Interviewer: This site on a bacterial growth inhibitor mixes greasy leucines and prolines with polar threonines and charged arginines. How does a nanobody cover the first kind without stranding the others away from water?

The target is: MTSITIYDAGDLVLVAFPHTVGTVATYRPALVIVDNGDSDVLLARVTTQIHQSPYDILISDWRGAGLLAPSVLRLHKLATLEKSLVRRRLGSLQRIDRSSVSEAFGRMLGNW

The starting nanobody is: EVQLVESGGGLVQAGGSLRLSCVASGITIGTDTMAWYRQPPGNERDWVATIYGSETYYADSVKGRFTVSRDNAKNTLYLQMNSLEPEDTATYYCWDYDTYIWGQGTLVTVSS

Backbone model:
């Protein structure tokens, strides 16, 4: 039986995010949206750059989430990445920020 | 290997100023997200300031007194600390978001 790491929805993970601009490999936090148990994981982008689009969430409790700087979740910036790109788990979103994410996804799907 | 080396700490009287430096090697710090943290005696390490590109962010306790900047030609991150208070006494650490590497720290002591 091959062991595959399973991440929980709401986890913050450190990822070697593929980026075509740059001189060295970069690592970024990302929010786990869903892990269905295979070799991939669905992630949303996390950035320290302030954005105010309809699906950007300023994290209220970034310290409690395991992040090291004030951060924004970009819920419309989704990617499915191989778990081999995940370096480690940083922590998990706290309740208030999970509620914000849930509400934002509800709005996103309401336009479907 | 990536290294960050802080310097510029020392003893200063309340109301004084200091400029901390963090010299990076093994990476080019260009537009990376970088930050300063501090650890007061007997307390946890806490966020002070972040720089991403030309954008800067500060903890409320230092806003208006501290300025983070960088000099790409010297591969160096700076923290200008003005109007220092005894509560600013701490070991100050440089941190690179993209590599998750910490420096060894530089001690700042503010006497009344």
């Amino acid at each position: 039986m091959t062991s595959i790491t399973i991440y929980d929805a709401g986890d913050l993970v450190l990822v070697a995010f593929p980026h075509t601009v740059g001189t060295v490999a970069t690592y970024r936090p990302a929010l786990v949206i869903v892990d269905n148990g295979d070799s991939d994981v669905l992630l949303a982008r996390v950035t320290t750059q302030i954005h105010q689009s309809p699906y950007d969430i300023l994290i209220s409790d970034w310290r409690g989430a395991g992040l090291l700087a004030p951060s924004v979740l970009r819920l419309h910036k989704l990617a499915t990445l191989e778990k081999s790109l995940v370096r480690r788990r940083l922590g998990s979103l706290q309740r208030i920020d999970r509620s914000s994410v849930s509400e934002a996804f509800g709005r996103m799907l309401g336009n479907w | 290997e990536v290294q960050l080396v802080e310097s510029g700490g020392g003893l200063v009287q309340a109301g004084g100023s200091l400029r901390l430096s963090c010299v990076a090697s093994g990476i080019t710090i260009g537009t990376d997200t970088m930050a300063w943290y501090r650890q007061p005696p007997g307390n946890e390490r806490d966020w002070v300031a972040t720089i991403y590109g030309s954008e800067t962010y500060y903890a409320d306790s230092v806003k208006g007194r501290f300025t983070v900047s960088r000099d790409n030609a010297k591969n160096t991150l700076y923290l200008q600390m003005n109007s220092l208070e005894p509560e600013d006494t701490a070991t100050y650490y440089c941190w690179d978001y993209d590599t998750y590497i910490w420096g060894q720290g530089t001690l700042v002591t503010v006497s009344s």

Designer: We can follow that through replacements, each round building on the best design so far. The structures come from models and the binding effects are predicted from them, so neither is measured. Numbering runs sequentially along each chain, without an antibody scheme.

Interviewer: The first round is D98R, in the binder's CDR3 loop. What does Asp98 touch?

Designer: It rests on target Thr26, makes a backbone-to-backbone hydrogen bond with Tyr27 and forms a salt bridge with Arg28. The predicted effect is positive, so D98R carries forward. Arginine keeps the first two contacts, while the salt bridge goes and binder Tyr97 leaves target Arg28. That charge pair seems dispensable, though the contacts don't explain the gain.

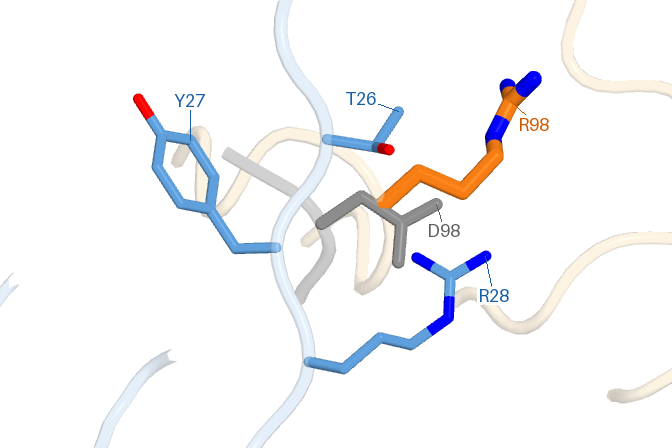
D98R beside target Thr26, Tyr27 and Arg28, with the old side chain gray, the new one orange and the target's residues blue. Only one of the repeated predictions is pictured each time, with dashes for its possible hydrogen bonds; the text goes by what most predictions agree on, which may be fewer bonds.

Interviewer: What about Y100F, in the same loop?

Designer: Tyr100 lies against target Leu14, Tyr27 and Leu68. Without its hydroxyl the modelled interaction gets weaker, so tyrosine stays. Phenylalanine holds the leucines but loses Tyr27, and binder Tyr97 returns to target Arg28. The hydroxyl may help seat the ring.

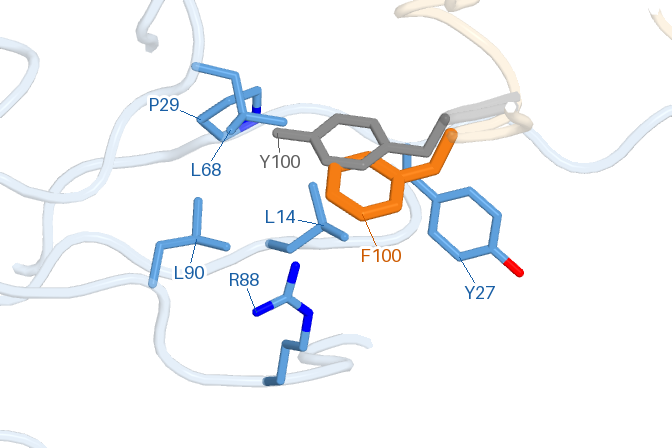
Y100F among target Leu14, Tyr27 and Leu68.

Interviewer: And Y97L together with R98N?

Designer: In CDR3, Tyr97 covers target Pro29 and Thr48, while Arg98 meets Thr26 and the Tyr27 backbone. This variant is predicted to bind far worse and is dropped. It has no reliable placement on the target, and the blame can't be divided between the replacements.

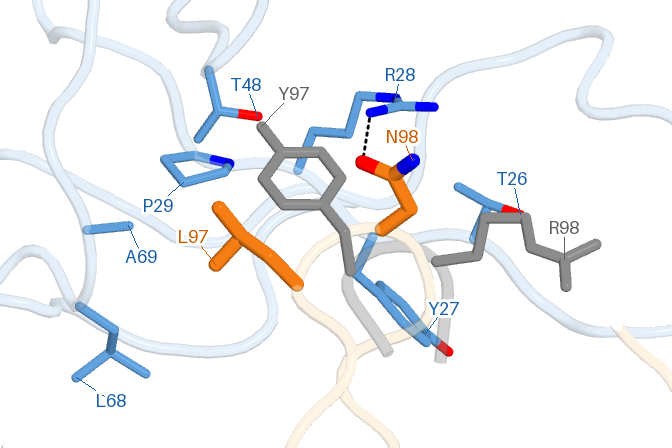
Y97L and R98N near target Thr26, Tyr27, Pro29 and Thr48.

Interviewer: What does Y97R do alone?

Designer: It swaps the ring on target Pro29 and Thr48 for a flexible, charged chain. The predicted effect is strongly negative, and Tyr97 remains. The binding arrangement becomes uncertain. My inference is that the proline suits a broad aromatic face, which arginine imitates poorly.

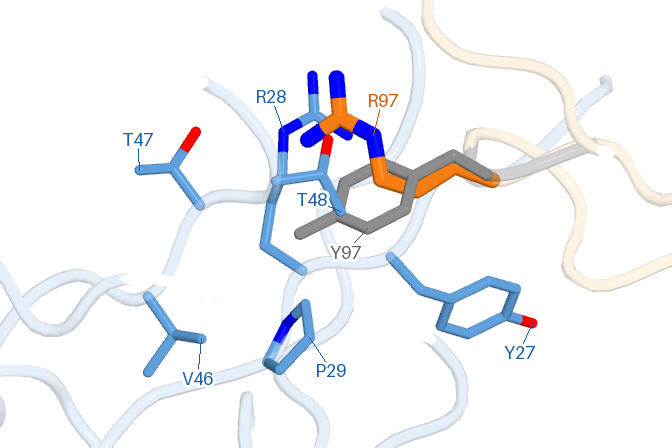
Y97R laid onto the earlier design's pose, near target Arg28, Pro29 and Thr48.

Interviewer: Over in CDR1, how does T33D fare?

Designer: Thr33 nestles against target Thr48 and hydrogen-bonds to it. The aspartate version is expected to be a much weaker binder and is set aside. No trustworthy complex emerges, but a charge in this close polar contact may cost too much to strip of water.

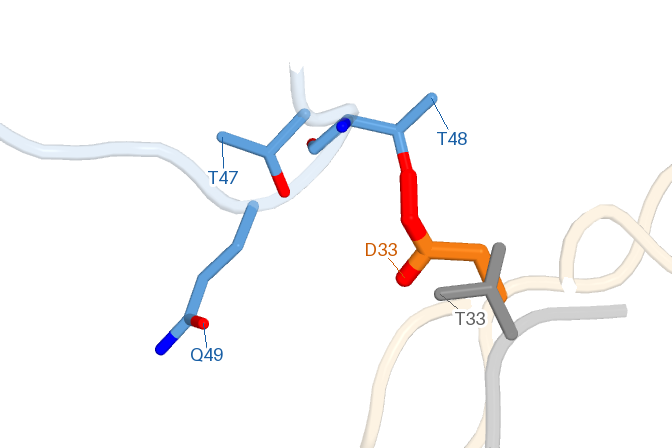
T33D beside target Thr47, Thr48 and Gln49.

Interviewer: Suppose T33N comes with Y97L.

Designer: Both original residues touch target Thr48, and the tyrosine also covers Pro29. The modelled interaction gets far weaker, so neither replacement stays. There are no dependable contacts to read. Disturbing both partners of Thr48 could be responsible, though neither change is isolated.

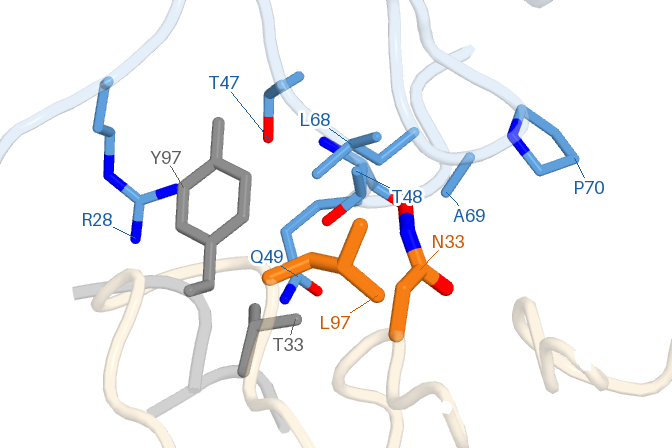
T33N and Y97L around target Thr47, Thr48 and Gln49.

Interviewer: What happens with Y57Q in CDR2?

Designer: Tyr57 leans on target Ile50. With glutamine the nanobody is predicted to bind better, making this the best design so far. Gln57 only grazes target Thr48, Ile50 and Pro70, so added packing is no clear explanation. Perhaps a slimmer polar chain fits this spot more easily.

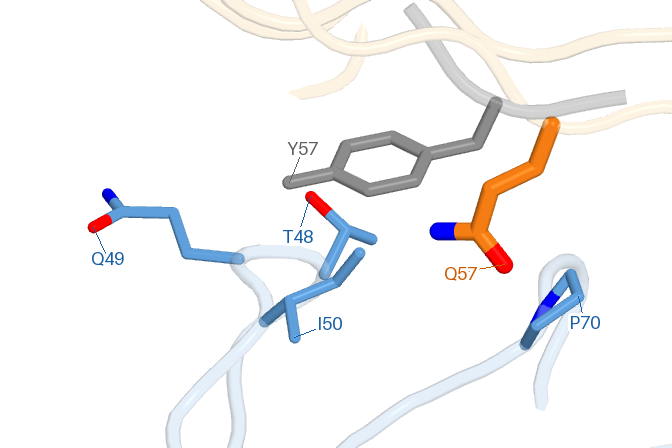
Y57Q near target Thr48, Ile50 and Pro70.

Interviewer: On that background, what about Y97I?

Designer: The tyrosine still sits on target Pro29 and Thr48. Replacing it has a negative predicted effect, so it stays. Isoleucine touches target Arg28 instead, while binder Asp32 gains a salt bridge to that arginine and binder Glu55 meets target Ile50. Those additions apparently can't make up for the ring's packing.

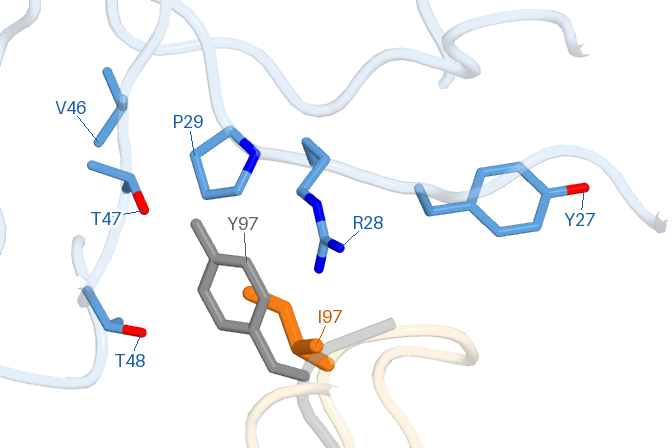
Y97I with target Arg28, Pro29 and Thr48.

Interviewer: And a pair of threonines, Y97T and R98T?

Designer: They replace the ring on target Pro29 and Thr48 and the arginine alongside Thr26 and Tyr27. A far weaker binder is expected, and the pair is discarded. The model finds no convincing fit. Losing the ring could be enough, judging by the other replacements there, but R98T may contribute.

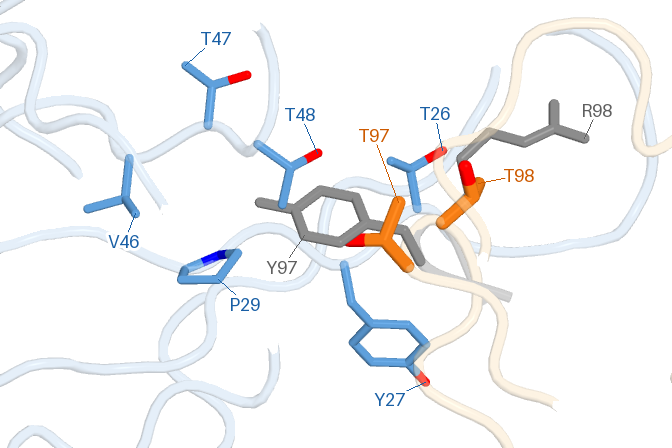
Y97T and R98T near target Thr26, Tyr27, Pro29 and Thr48.

Interviewer: Back in CDR2, what comes of Y52S?

Designer: At this stage Tyr52 both presses against target Gln49 and hydrogen-bonds to it. The serine variant is predicted to bind worse and isn't kept. It preserves a hydrogen bond but loses the packing, suggesting that the bond alone doesn't supply everything tyrosine does.

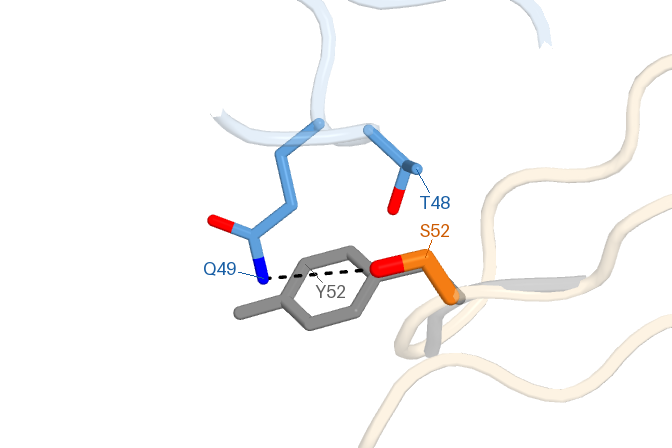
Y52S beside target Thr48 and Gln49.

Interviewer: How about W95R, at the base of CDR3?

Designer: Trp95 lies against target Leu68. The modelled interaction gets much weaker, so tryptophan is retained. Arginine scarcely reaches the leucine, and the nanobody shifts. Binder Tyr100 picks up target Arg88, but binder Asp46 loses its salt bridge to target Arg63, and binder Tyr52 its hydrogen bond to target Gln49. A large hydrophobic cover on Leu68 probably helps position the whole interface.

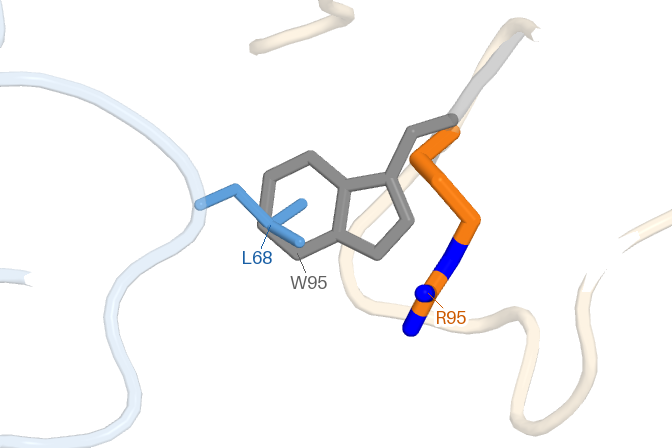
W95R at target Leu68, with the old binder laid onto the new pose.

Interviewer: What if Y52L is combined with R98Y?

Designer: Tyr52 has its packing and hydrogen bond with target Gln49, and Arg98 lies along target Thr26 and Tyr27. The predicted effect is negative, and both are left behind. Leu52 touches Gln49 without the bond. Tyr98 keeps the earlier contacts and adds target Arg28, while binder Ile27 settles on target Val24. The missing bond might matter, but either replacement could be responsible.

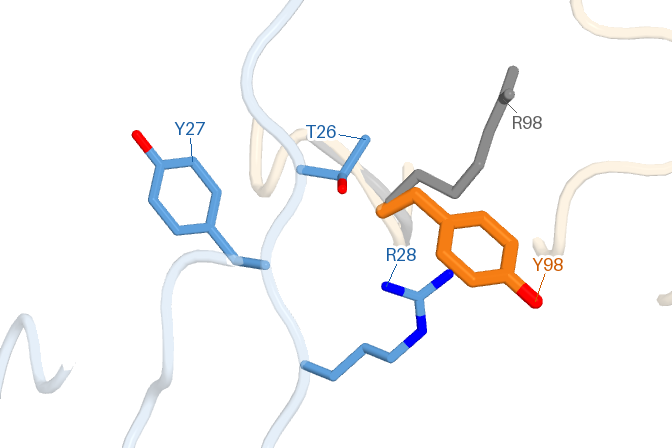
R98Y beside target Thr26, Tyr27 and Arg28.

Interviewer: Y100F comes up again, now with Gln57 present. What happens?

Designer: Here Tyr100 contacts target Leu14 and Tyr27. Phenylalanine is again expected to give a weaker binder and is dropped. This time it keeps both contacts and adds Leu68, so lost packing can't explain both rounds. The hydroxyl seems to contribute something the contacts don't reveal.

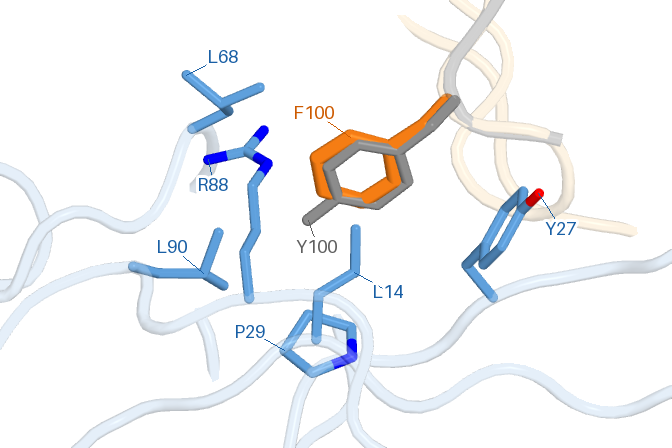
Y100F with target Leu14, Tyr27, Pro29 and Leu68.

Interviewer: And I27F with Y100W?

Designer: Ile27, in CDR1, brushes target Val24, and Tyr100 rests on target Leu14 and Tyr27. The modelled interaction gets stronger, and both replacements carry forward. Binder Phe27 has no consistent partner, whereas Trp100 spans target Leu14, Tyr27, Pro29 and Leu68. Binder Glu55 also gains packing against target Ile50. The larger indole plausibly covers the hydrophobic patch better, though its share of the gain isn't isolated.

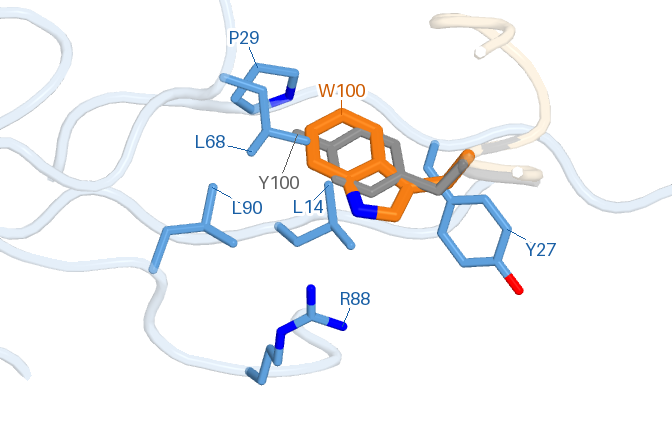
Y100W among target Leu14, Tyr27, Pro29 and Leu68.

Interviewer: What do G26M and T33A do in CDR1?

Designer: Gly26 skims target Val24, while Thr33 has its snug, hydrogen-bonded contact with target Thr48. The pair is predicted to bind worse and isn't adopted. Methionine still only skims Val24, and alanine loses the bond and most of the contact with Thr48. That loss is a plausible cause, although replacing a flexible glycine could also matter.

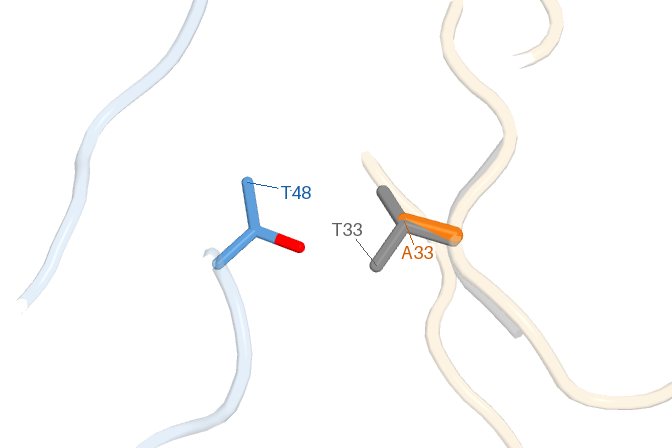
T33A beside target Thr48.

Interviewer: How does G26N fare with Q57A?

Designer: Gly26 is just within reach of target Val24. Gln57 by now hydrogen-bonds to the target's Thr48 backbone and rests on Ile50. The predicted effect is negative, leaving the best design so far unchanged. Neither new residue holds a contact. Binder Trp47 also loses target Ala69, and binder Glu55 loses its packing on target Ile50 and its bond to that backbone. Gln57 may support its neighbours, though G26N clouds that reading.

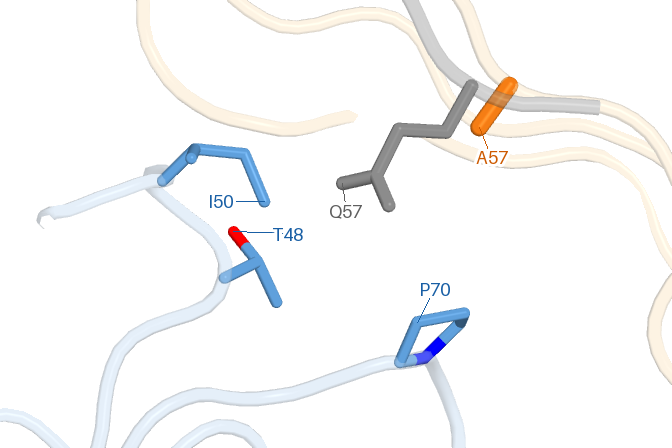
Q57A near target Thr48, Ile50 and Pro70.

Interviewer: What about Y52T with E55R, both in CDR2?

Designer: Tyr52 packs and hydrogen-bonds with target Gln49, while Glu55 lies on target Ile50 and bonds to its backbone. This is expected to be a stronger binder, and both are kept. Thr52 only grazes target Thr48 and Gln49, and Arg55 retains the Ile50 packing without the bond. Binder Thr50 and Gln57 now meet target Pro70, and binder Trp100 reaches target Leu90. Meanwhile Gln57 gives up Thr48 and Ile50, and binder Trp47 leaves target Ala69. The benefit may lie in this redistributed packing, with neither replacement credited alone.

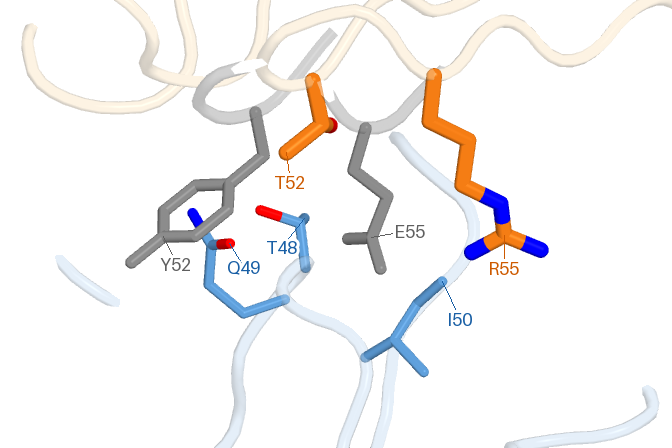
Y52T and E55R beside target Thr48, Gln49 and Ile50.

Interviewer: Which design comes out best overall?

Designer: That one, carrying I27F, Y52T, E55R, Y57Q, D98R and Y100W. It is predicted to bind far better than the start, and its interface is modelled with confidence.

Its sequence is: EVQLVESGGGLVQAGGSLRLSCVASGFTIGTDTMAWYRQPPGNERDWVATITGSRTQYADSVKGRFTVSRDNAKNTLYLQMNSLEPEDTATYYCWDYRTWIWGQGTLVTVSS

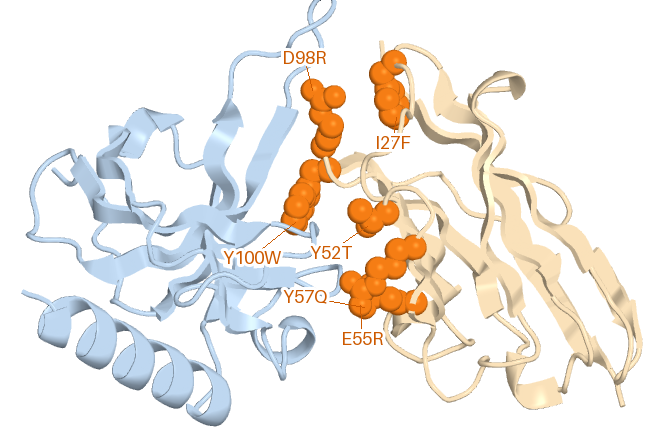
The whole final complex, with the target pale blue, the binder pale orange and side chains that differ from the start as orange spheres.

Interviewer: So what does this target want from a binder?

Designer: The predictions favor an aromatic core in CDR3: Trp95 on target Leu68, Tyr97 on target Pro29 and Thr48 with a hydrogen bond to the Val46 backbone, and Trp100 across target Leu14, Tyr27, Pro29, Leu68 and Leu90. Beside it, they favor small, neutral Thr33 bonding to target Thr48. Binder position 98 pairs with the target's Tyr27 backbone, and arginine is preferred there over aspartate.

The framework contributes contacts that no round tests. Binder Tyr37 bonds to the backbone of target Leu68 and joins Trp102 in covering that residue. Binder Trp47 rests on target Trp62 and Pro70, and binder Asp46 pairs with target Arg63.

CDR2 looks more adaptable, with Gln57 and the combination of Thr52 and Arg55 favored around target Gln49, Ile50 and Pro70. The predictions argue against arginine at binder positions 95 or 97, aspartate at 33, serine at 52, phenylalanine at 100, and giving up the ring at 97, even when new contacts appear elsewhere.